# Reading the interface between a minibinder and a CoA-binding domain

A helical tyrosine, next in sequence to an arginine, marks the site on this target, a CoA-binding domain-containing protein from Flavobacteriaceae. The binder is a 91-residue miniprotein.

Target sequence: MASKKTLVLGASLKSNRYSNLAINKLVSFNHDVVAIGLREGVVSGVKIETDVIDFEYIDTVTLYLNPTRQEQYYKYIVNLNPRRVIFNPGTENPEFYKILRQANIDMEVACTLVLLSTNQY

Starting binder: SLEKREEFKIFLRAYYEIKRILEENAESLTLEKLKEVYRKQVEKTMRRLKEKGLEMKEDDVKLVIVAHMLSVLEGINFVPGDMLFNFYKSQ

Modelled complex:
Amino acid sequence: MASKKTLVLGASLKSNRYSNLAINKLVSFNHDVVAIGLREGVVSGVKIETDVIDFEYIDTVTLYLNPTRQEQYYKYIVNLNPRRVIFNPGTENPEFYKILRQANIDMEVACTLVLLSTNQY
Amino acid sequence: SLEKREEFKIFLRAYYEIKRILEENAESLTLEKLKEVYRKQVEKTMRRLKEKGLEMKEDDVKLVIVAHMLSVLEGINFVPGDMLFNFYKSQ
Repeated sequence: MASKKTLVLGASLKSNRYSNLAINKLVSFNHDVVAIGLREGVVSGVKIETDVIDFEYIDTVTLYLNPTRQEQYYKYIVNLNPRRVIFNPGTENPEFYKILRQANIDMEVACTLVLLSTNQY
Repeated sequence: SLEKREEFKIFLRAYYEIKRILEENAESLTLEKLKEVYRKQVEKTMRRLKEKGLEMKEDDVKLVIVAHMLSVLEGINFVPGDMLFNFYKSQ
């Protein structure tokens, strides 16, 4: 499988959080992972950044933030210009779907863990 | 475009079933209730996948179901989420 450089947005150091499990699975499938969250630390060798960084060549942004918390990242994500943005369960955001559509960025309402487990990532 | 593959439908259905059950019972949740929901949703999801001719390892289904539950529990500020995760790991 070709690596798809992934930004996990809403990353957590807690091993019982969805985003933590997602980082572990992404790394185990040999994807390059970058992460942004509230607390600095390391998960599976991935540093969690607490500020936005102008990462290059992001293929996929996977969201683990509720819609209200997504608002501050709209412009940032559009400027990253990823191929796609994944809305995991509980993160669905029709306002953001419209923004992504206007920017010609694909969006998927899906589950990152399921996509990885079924070889559809 | 929204993804409409059968796997995603099955797991999104599971997520919102879990969300409804846990939120409706938030004031009375116990670890035993959480274990019950977990086991039933793994069983239902495995059956639904099989009925659609879809294959997915049971360990991967278990991971997604526990992740769904932990996500919902975080949203309702349920403190013993670590206990459910420890139960999952012990299976």

Every structure and every change in binding described here is computed rather than measured. Each variant is compared with the parent sequence, the best design up to that point, and its mutations are carried forward only where stated. Mutations always refer to the binder.

## E3Y/E74W/F85S

Binder E3 has no steady target partner, E74 forms a salt bridge with target R17, and F85 rests against target S15, N16 and L21. What follows from replacing all three?

Prediction: The calculation strongly disfavors this variant and cannot place it reliably on the target. Losing the salt bridge or the phenyl ring may be responsible, but the effects cannot be separated.

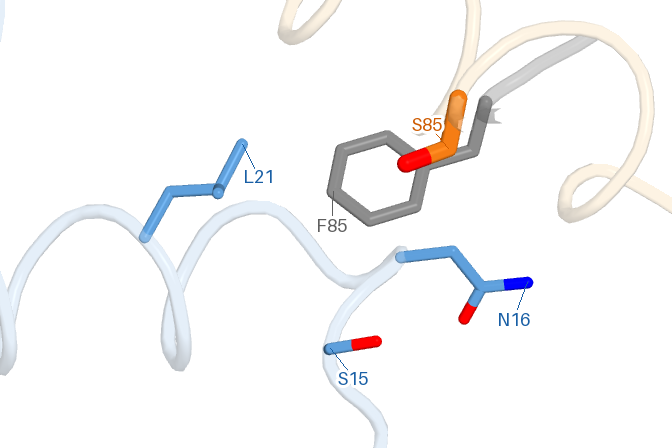
F85S beside target S15, N16 and L21, with the old side chain gray, the new one orange and target residues blue. These views use one predicted model apiece and draw its polar contacts as dashes; a bond that most other predictions lack is treated as absent in the text.

## L70T

L70, in binder helix 3, touches target loop residue N16. How does a smaller, polar threonine fare?

Prediction: The mutation is predicted to be harmless. Threonine hydrogen-bonds to the N16 backbone, perhaps offsetting the lost packing.

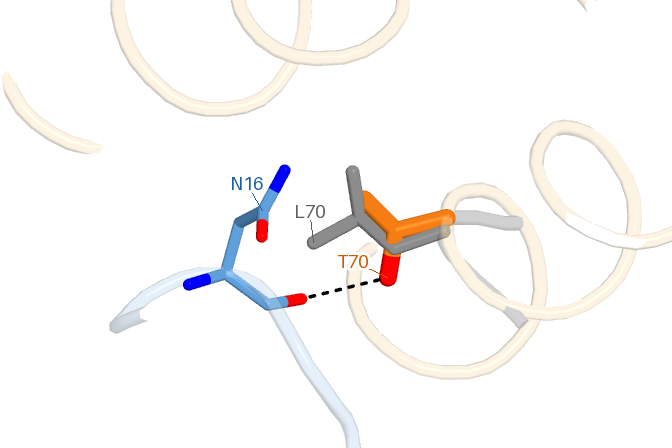
L70T beside target N16.

## L12F

L12, in binder helix 1, lies against target P89. What does an aromatic ring do here?

Prediction: L12F is predicted to improve binding and enters the parent sequence. The ring reaches target N88, P89, E92, V109 and A110, while binder Y16 settles against E92. Phenylalanine probably covers these loops more fully than leucine.

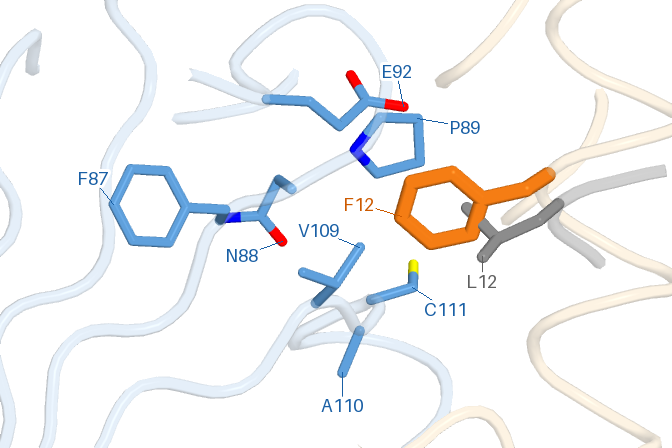
L12F among target N88, P89, E92, V109 and A110.

## R5L/L63W/L70S

Binder R5 pairs with target E108 and hydrogen-bonds to Q120. In helix 3, L63 meets target L21, K25 and L113, and L70 meets target N16. How does the combination compare?

Prediction: It is expected to hurt binding badly. L5 has no steady partner, W63 keeps only L21, and S70 hydrogen-bonds to the N16 backbone. Binder F8, D82 and F85 also lose contacts. Since threonine is tolerated at 70, the other mutations seem likelier causes, though neither is isolated.

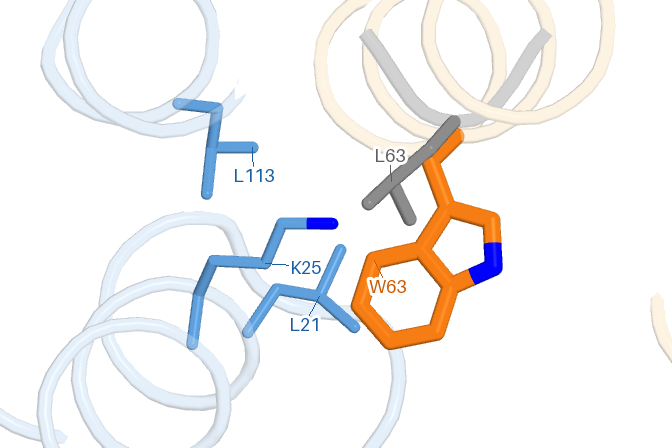
L63W with target L21, K25 and L113.

## F12D

Binder F12 spans the target loops around P89 and A110. What happens with aspartate in its place?

Prediction: A large loss of binding is predicted. D12 makes no lasting contact, and binder F8, Y16 and H68 lose some packing. A short, charged side chain probably cannot cover this largely nonpolar patch.

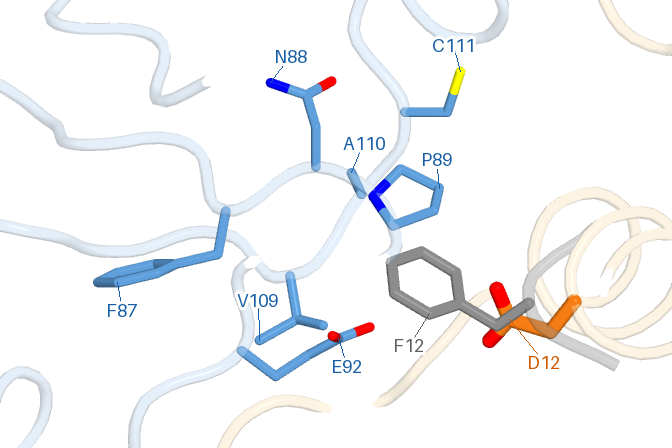
F12D among target N88, P89, E92, V109 and A110.

## S1Y

S1, at the binder's amino terminus, has no consistent contact with the target. Does tyrosine change the outcome?

Prediction: Binding is expected to stay about the same. Y1 reaches target Y97 and M107, but contacts from a presumably mobile chain end may be worth little.

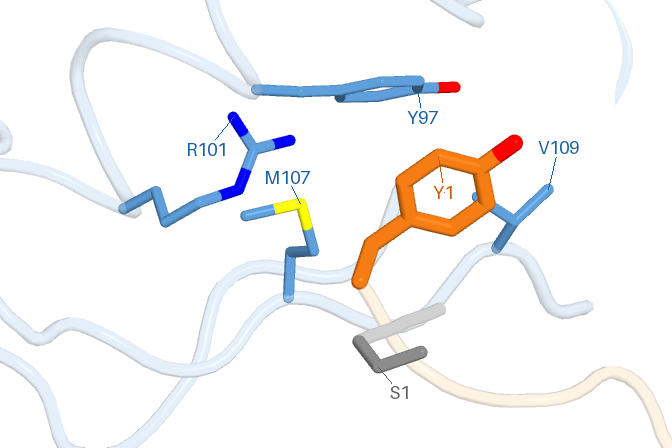
S1Y near target Y97, R101, M107 and V109.

## A67V

A67, in binder helix 3, sits against target Y18. What is the effect of a larger, branched valine?

Prediction: Valine is predicted to impair binding severely. It still touches Y18, but binder D60 loses its salt bridge to target K25, and binder L63 leaves target L21 and L113. Branching close to the backbone may shift how the helix sits.

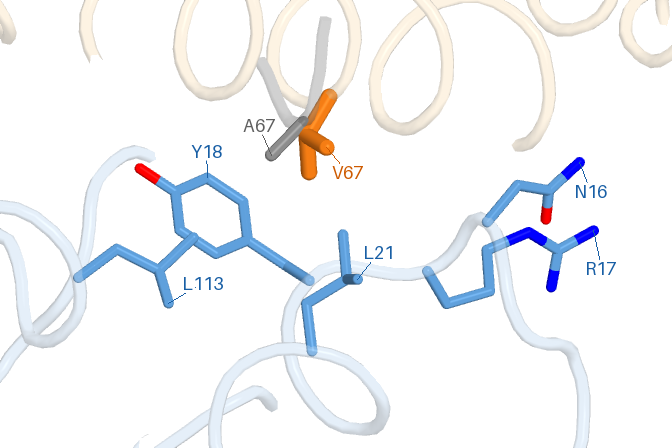
A67V with target N16, R17, Y18, L21 and L113.

## L2E

L2, early in binder helix 1, contacts target Y97, M107 and V109. How is a negative charge received?

Prediction: The calculation shows no real preference. E2 gives up those contacts and binder F8 leaves target C111, while binder K4 gains target L115. The leucine's contacts appear dispensable.

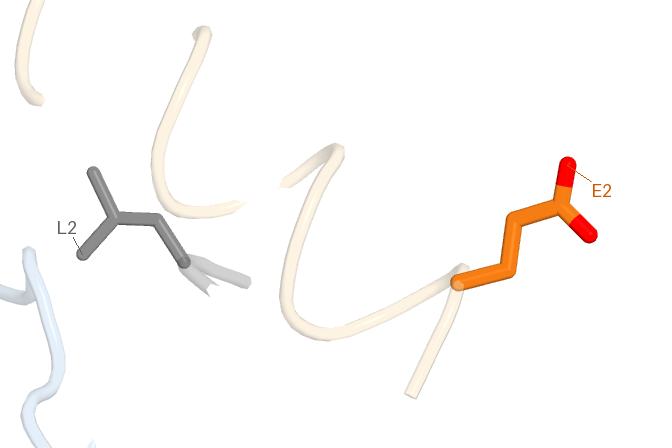
L2E, with the old binder laid onto the new pose and no target residue close enough to draw.

## H68I

H68, in binder helix 3, hydrogen-bonds to target Y18 and nestles against both Y18 and P89. What comes of a nonpolar isoleucine?

Prediction: H68I is expected to diminish binding sharply. Isoleucine only grazes Y18 and has no side-chain group for hydrogen bonding, suggesting that histidine's polar ring matters.

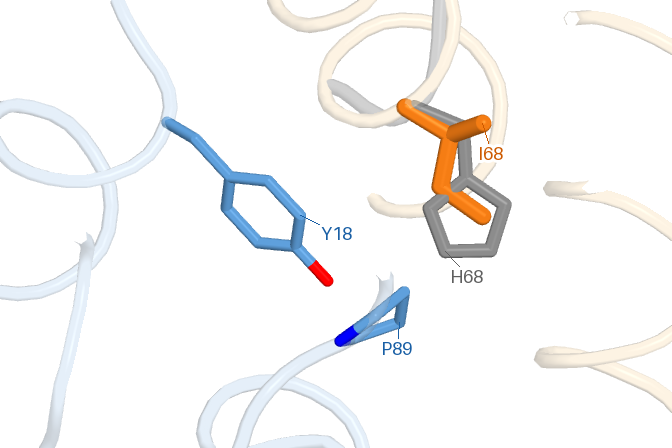
H68I beside target Y18 and P89.

## H68K

Lysine can donate hydrogen bonds from a long, flexible chain. How does it compare with binder H68 against target Y18 and P89?

Prediction: Lysine is predicted to be very harmful, and no dependable bound arrangement emerges. Together with H68I, this suggests that the position needs histidine's shape as well as its polarity.

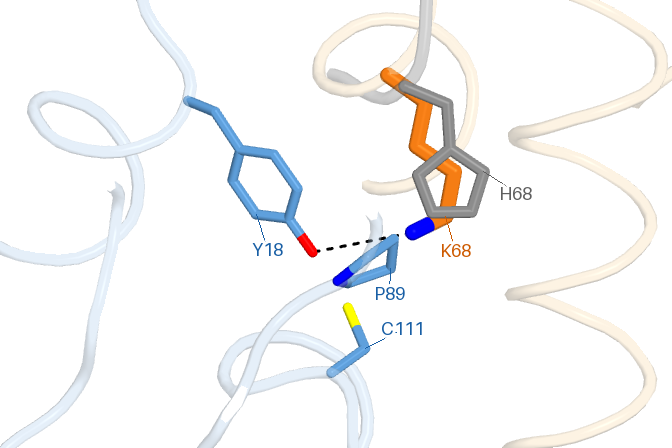
H68K with target Y18, P89 and C111.

## L2F

What if binder L2, which touches target Y97, M107 and V109, becomes phenylalanine?

Prediction: Little change in binding is expected. The ring lies against target E108 instead. As with L2E, the partners of this position seem to matter little.

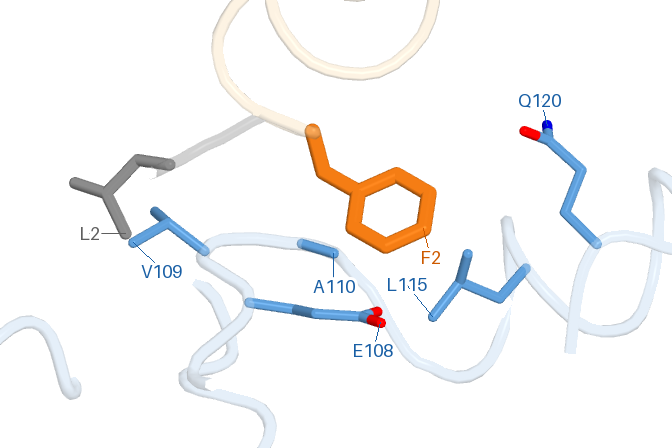
L2F near target E108, V109 and A110, with the old binder laid onto the new pose.

## F8M

F8, in binder helix 1, contacts target A110, C111, V114 and L115. What does trading the ring for methionine do?

Prediction: The calculation favors F8M, which joins the parent sequence. Methionine touches the same residues, so the contacts do not explain the gain. Its flexibility may allow a closer fit.

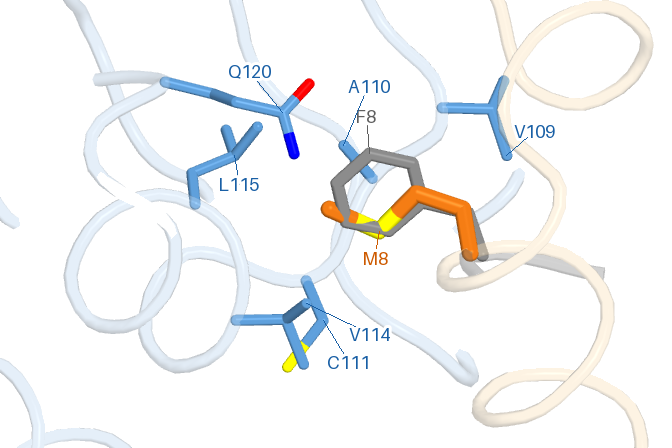
F8M among target A110, C111, V114 and L115.

## E7Y/F78E/D82Q

E7, in binder helix 1, hydrogen-bonds to target Q120. In helix 4, F78 has no steady partner and D82 hydrogen-bonds to target N16. What is the combined effect?

Prediction: This set is predicted to boost binding, and all three mutations are carried forward. Y7 lies across target V114 and T118, E78 forms salt bridges with target K14 and R17, and Q82 keeps the bond to N16. Binder K4 adds a backbone hydrogen bond to Q120. Both packing and charge pairing may contribute, but no mutation can be credited alone.

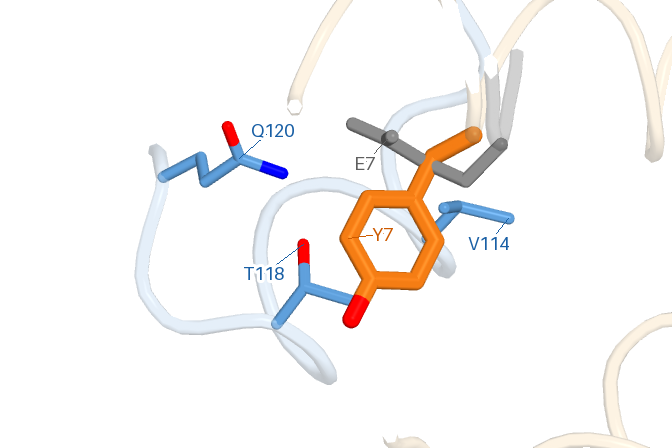
E7Y with target V114, T118 and Q120.

## Y7F

Binder Y7 now covers target V114 and T118. What happens without its hydroxyl?

Prediction: Removing it is predicted to be harmless. Phenylalanine keeps the same partners, implying that the ring supplies the contact.

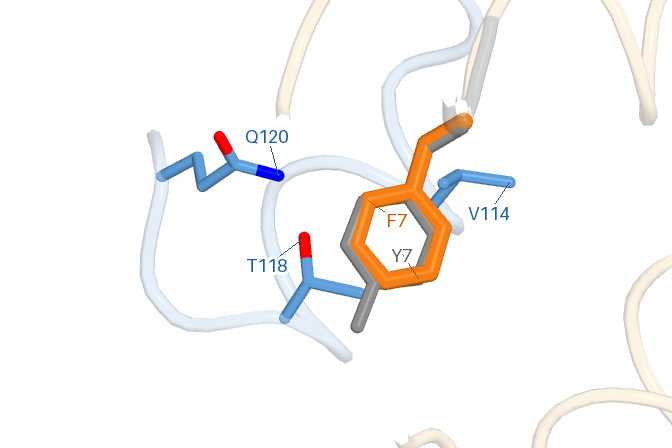
Y7F with target V114, T118 and Q120.

## E55Y

E55, in a binder loop, only brushes target T118. Does tyrosine make a difference?

Prediction: It is expected neither to help nor to hurt. Y55 is just as marginal a neighbor of T118, probably because the position lies at the rim of the interface.

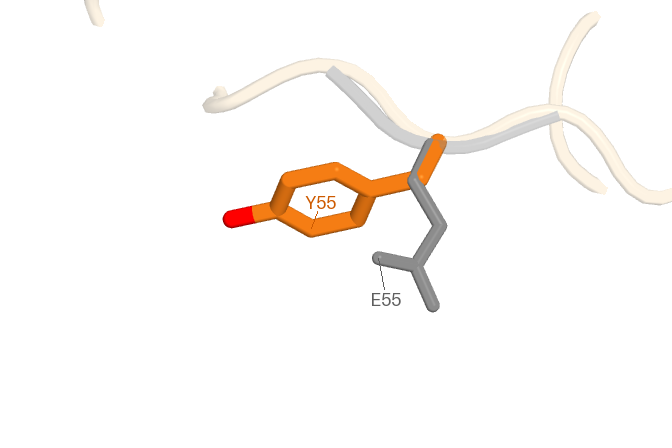
E55Y, with no target residue close enough to draw.

## G81M

G81, in binder helix 4, hardly reaches target N16. What does adding a long side chain do?

Prediction: Computed binding is essentially unchanged. Methionine meets target N16 and R17, but binder F85 loses target L21, so gain and loss may cancel.

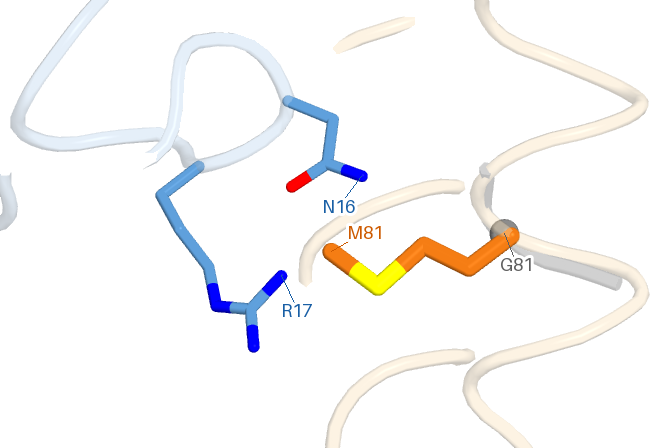
G81M beside target N16 and R17.

## E55H/M56D/A67Y

In the binder loop, E55 skims target T118 and M56 rests on target V114 and T118. Binder A67 faces target Y18. How do these mutations fare together?

Prediction: The variant is neither favored nor disfavored by the calculation. H55 stays peripheral, and D56 hydrogen-bonds to target S117. Y67 bonds to the target S15 backbone and touches N16, R17, Y18 and L21. Binder F12 gains target C111, but the binder-to-target contacts D60–K25, L63–L113 and Q82–N16 disappear. These changes may balance. Tyrosine's acceptance in this company suggests that size alone does not explain A67V.

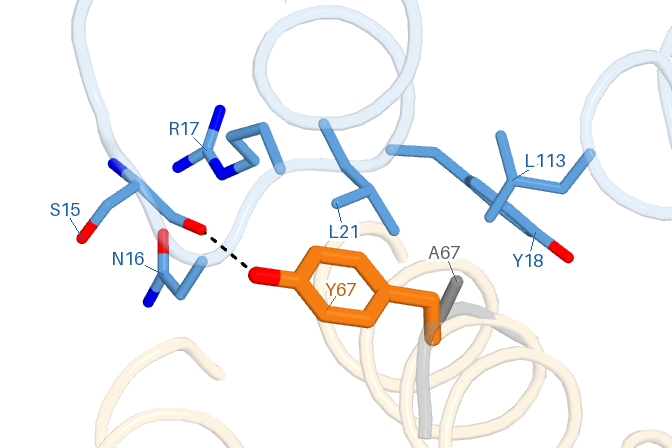
A67Y among target S15, N16, R17, Y18 and L21.

## L12F/F8M/E7Y/F78E/D82Q

The best design overall carries these five mutations and is predicted to bind far better than the start, with a confidently modelled interface.

Final binder: SLEKREYMKIFFRAYYEIKRILEENAESLTLEKLKEVYRKQVEKTMRRLKEKGLEMKEDDVKLVIVAHMLSVLEGINEVPGQMLFNFYKSQ

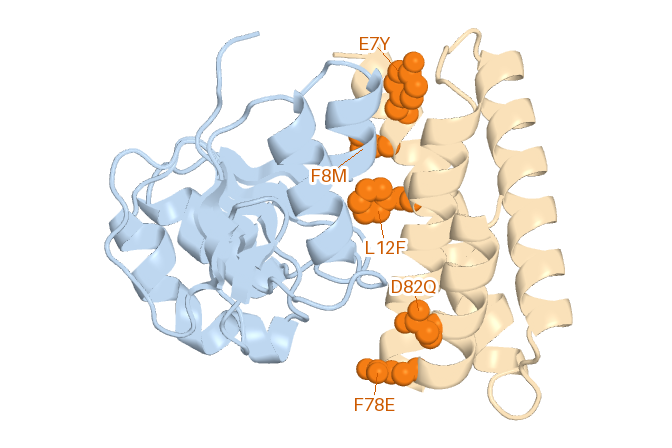
The final complex, with the target pale blue, the binder pale orange and side chains that differ from the start as orange spheres.

## What this target wants from a binder

Along binder helix 1, the predictions favor hydrophobic coverage: phenylalanine at 12 over the target loops around P89 and A110, and methionine at 8 against target A110, C111, V114 and L115. At 7, tyrosine and phenylalanine serve about equally against target V114 and T118.

Around target Y18, they favor histidine at binder position 68 and keeping alanine at 67, with binder D60 paired to target K25 and binder L63 against target L21 and L113. Along the target loop from K14 to R17, the best design offers glutamates at 74 and 78, a hydrogen-bonding side chain at 82 and phenylalanine at 85, although these positions are only mutated in combinations.

The calculation argues against aspartate at 12, valine at 67, and isoleucine or lysine at 68, as well as the sets E3Y/E74W/F85S and R5L/L63W/L70S. Binder positions 1, 2, 55, 70 and 81 accept the single mutations tried without predicted benefit, so a new contact alone is no reason to expect tighter binding.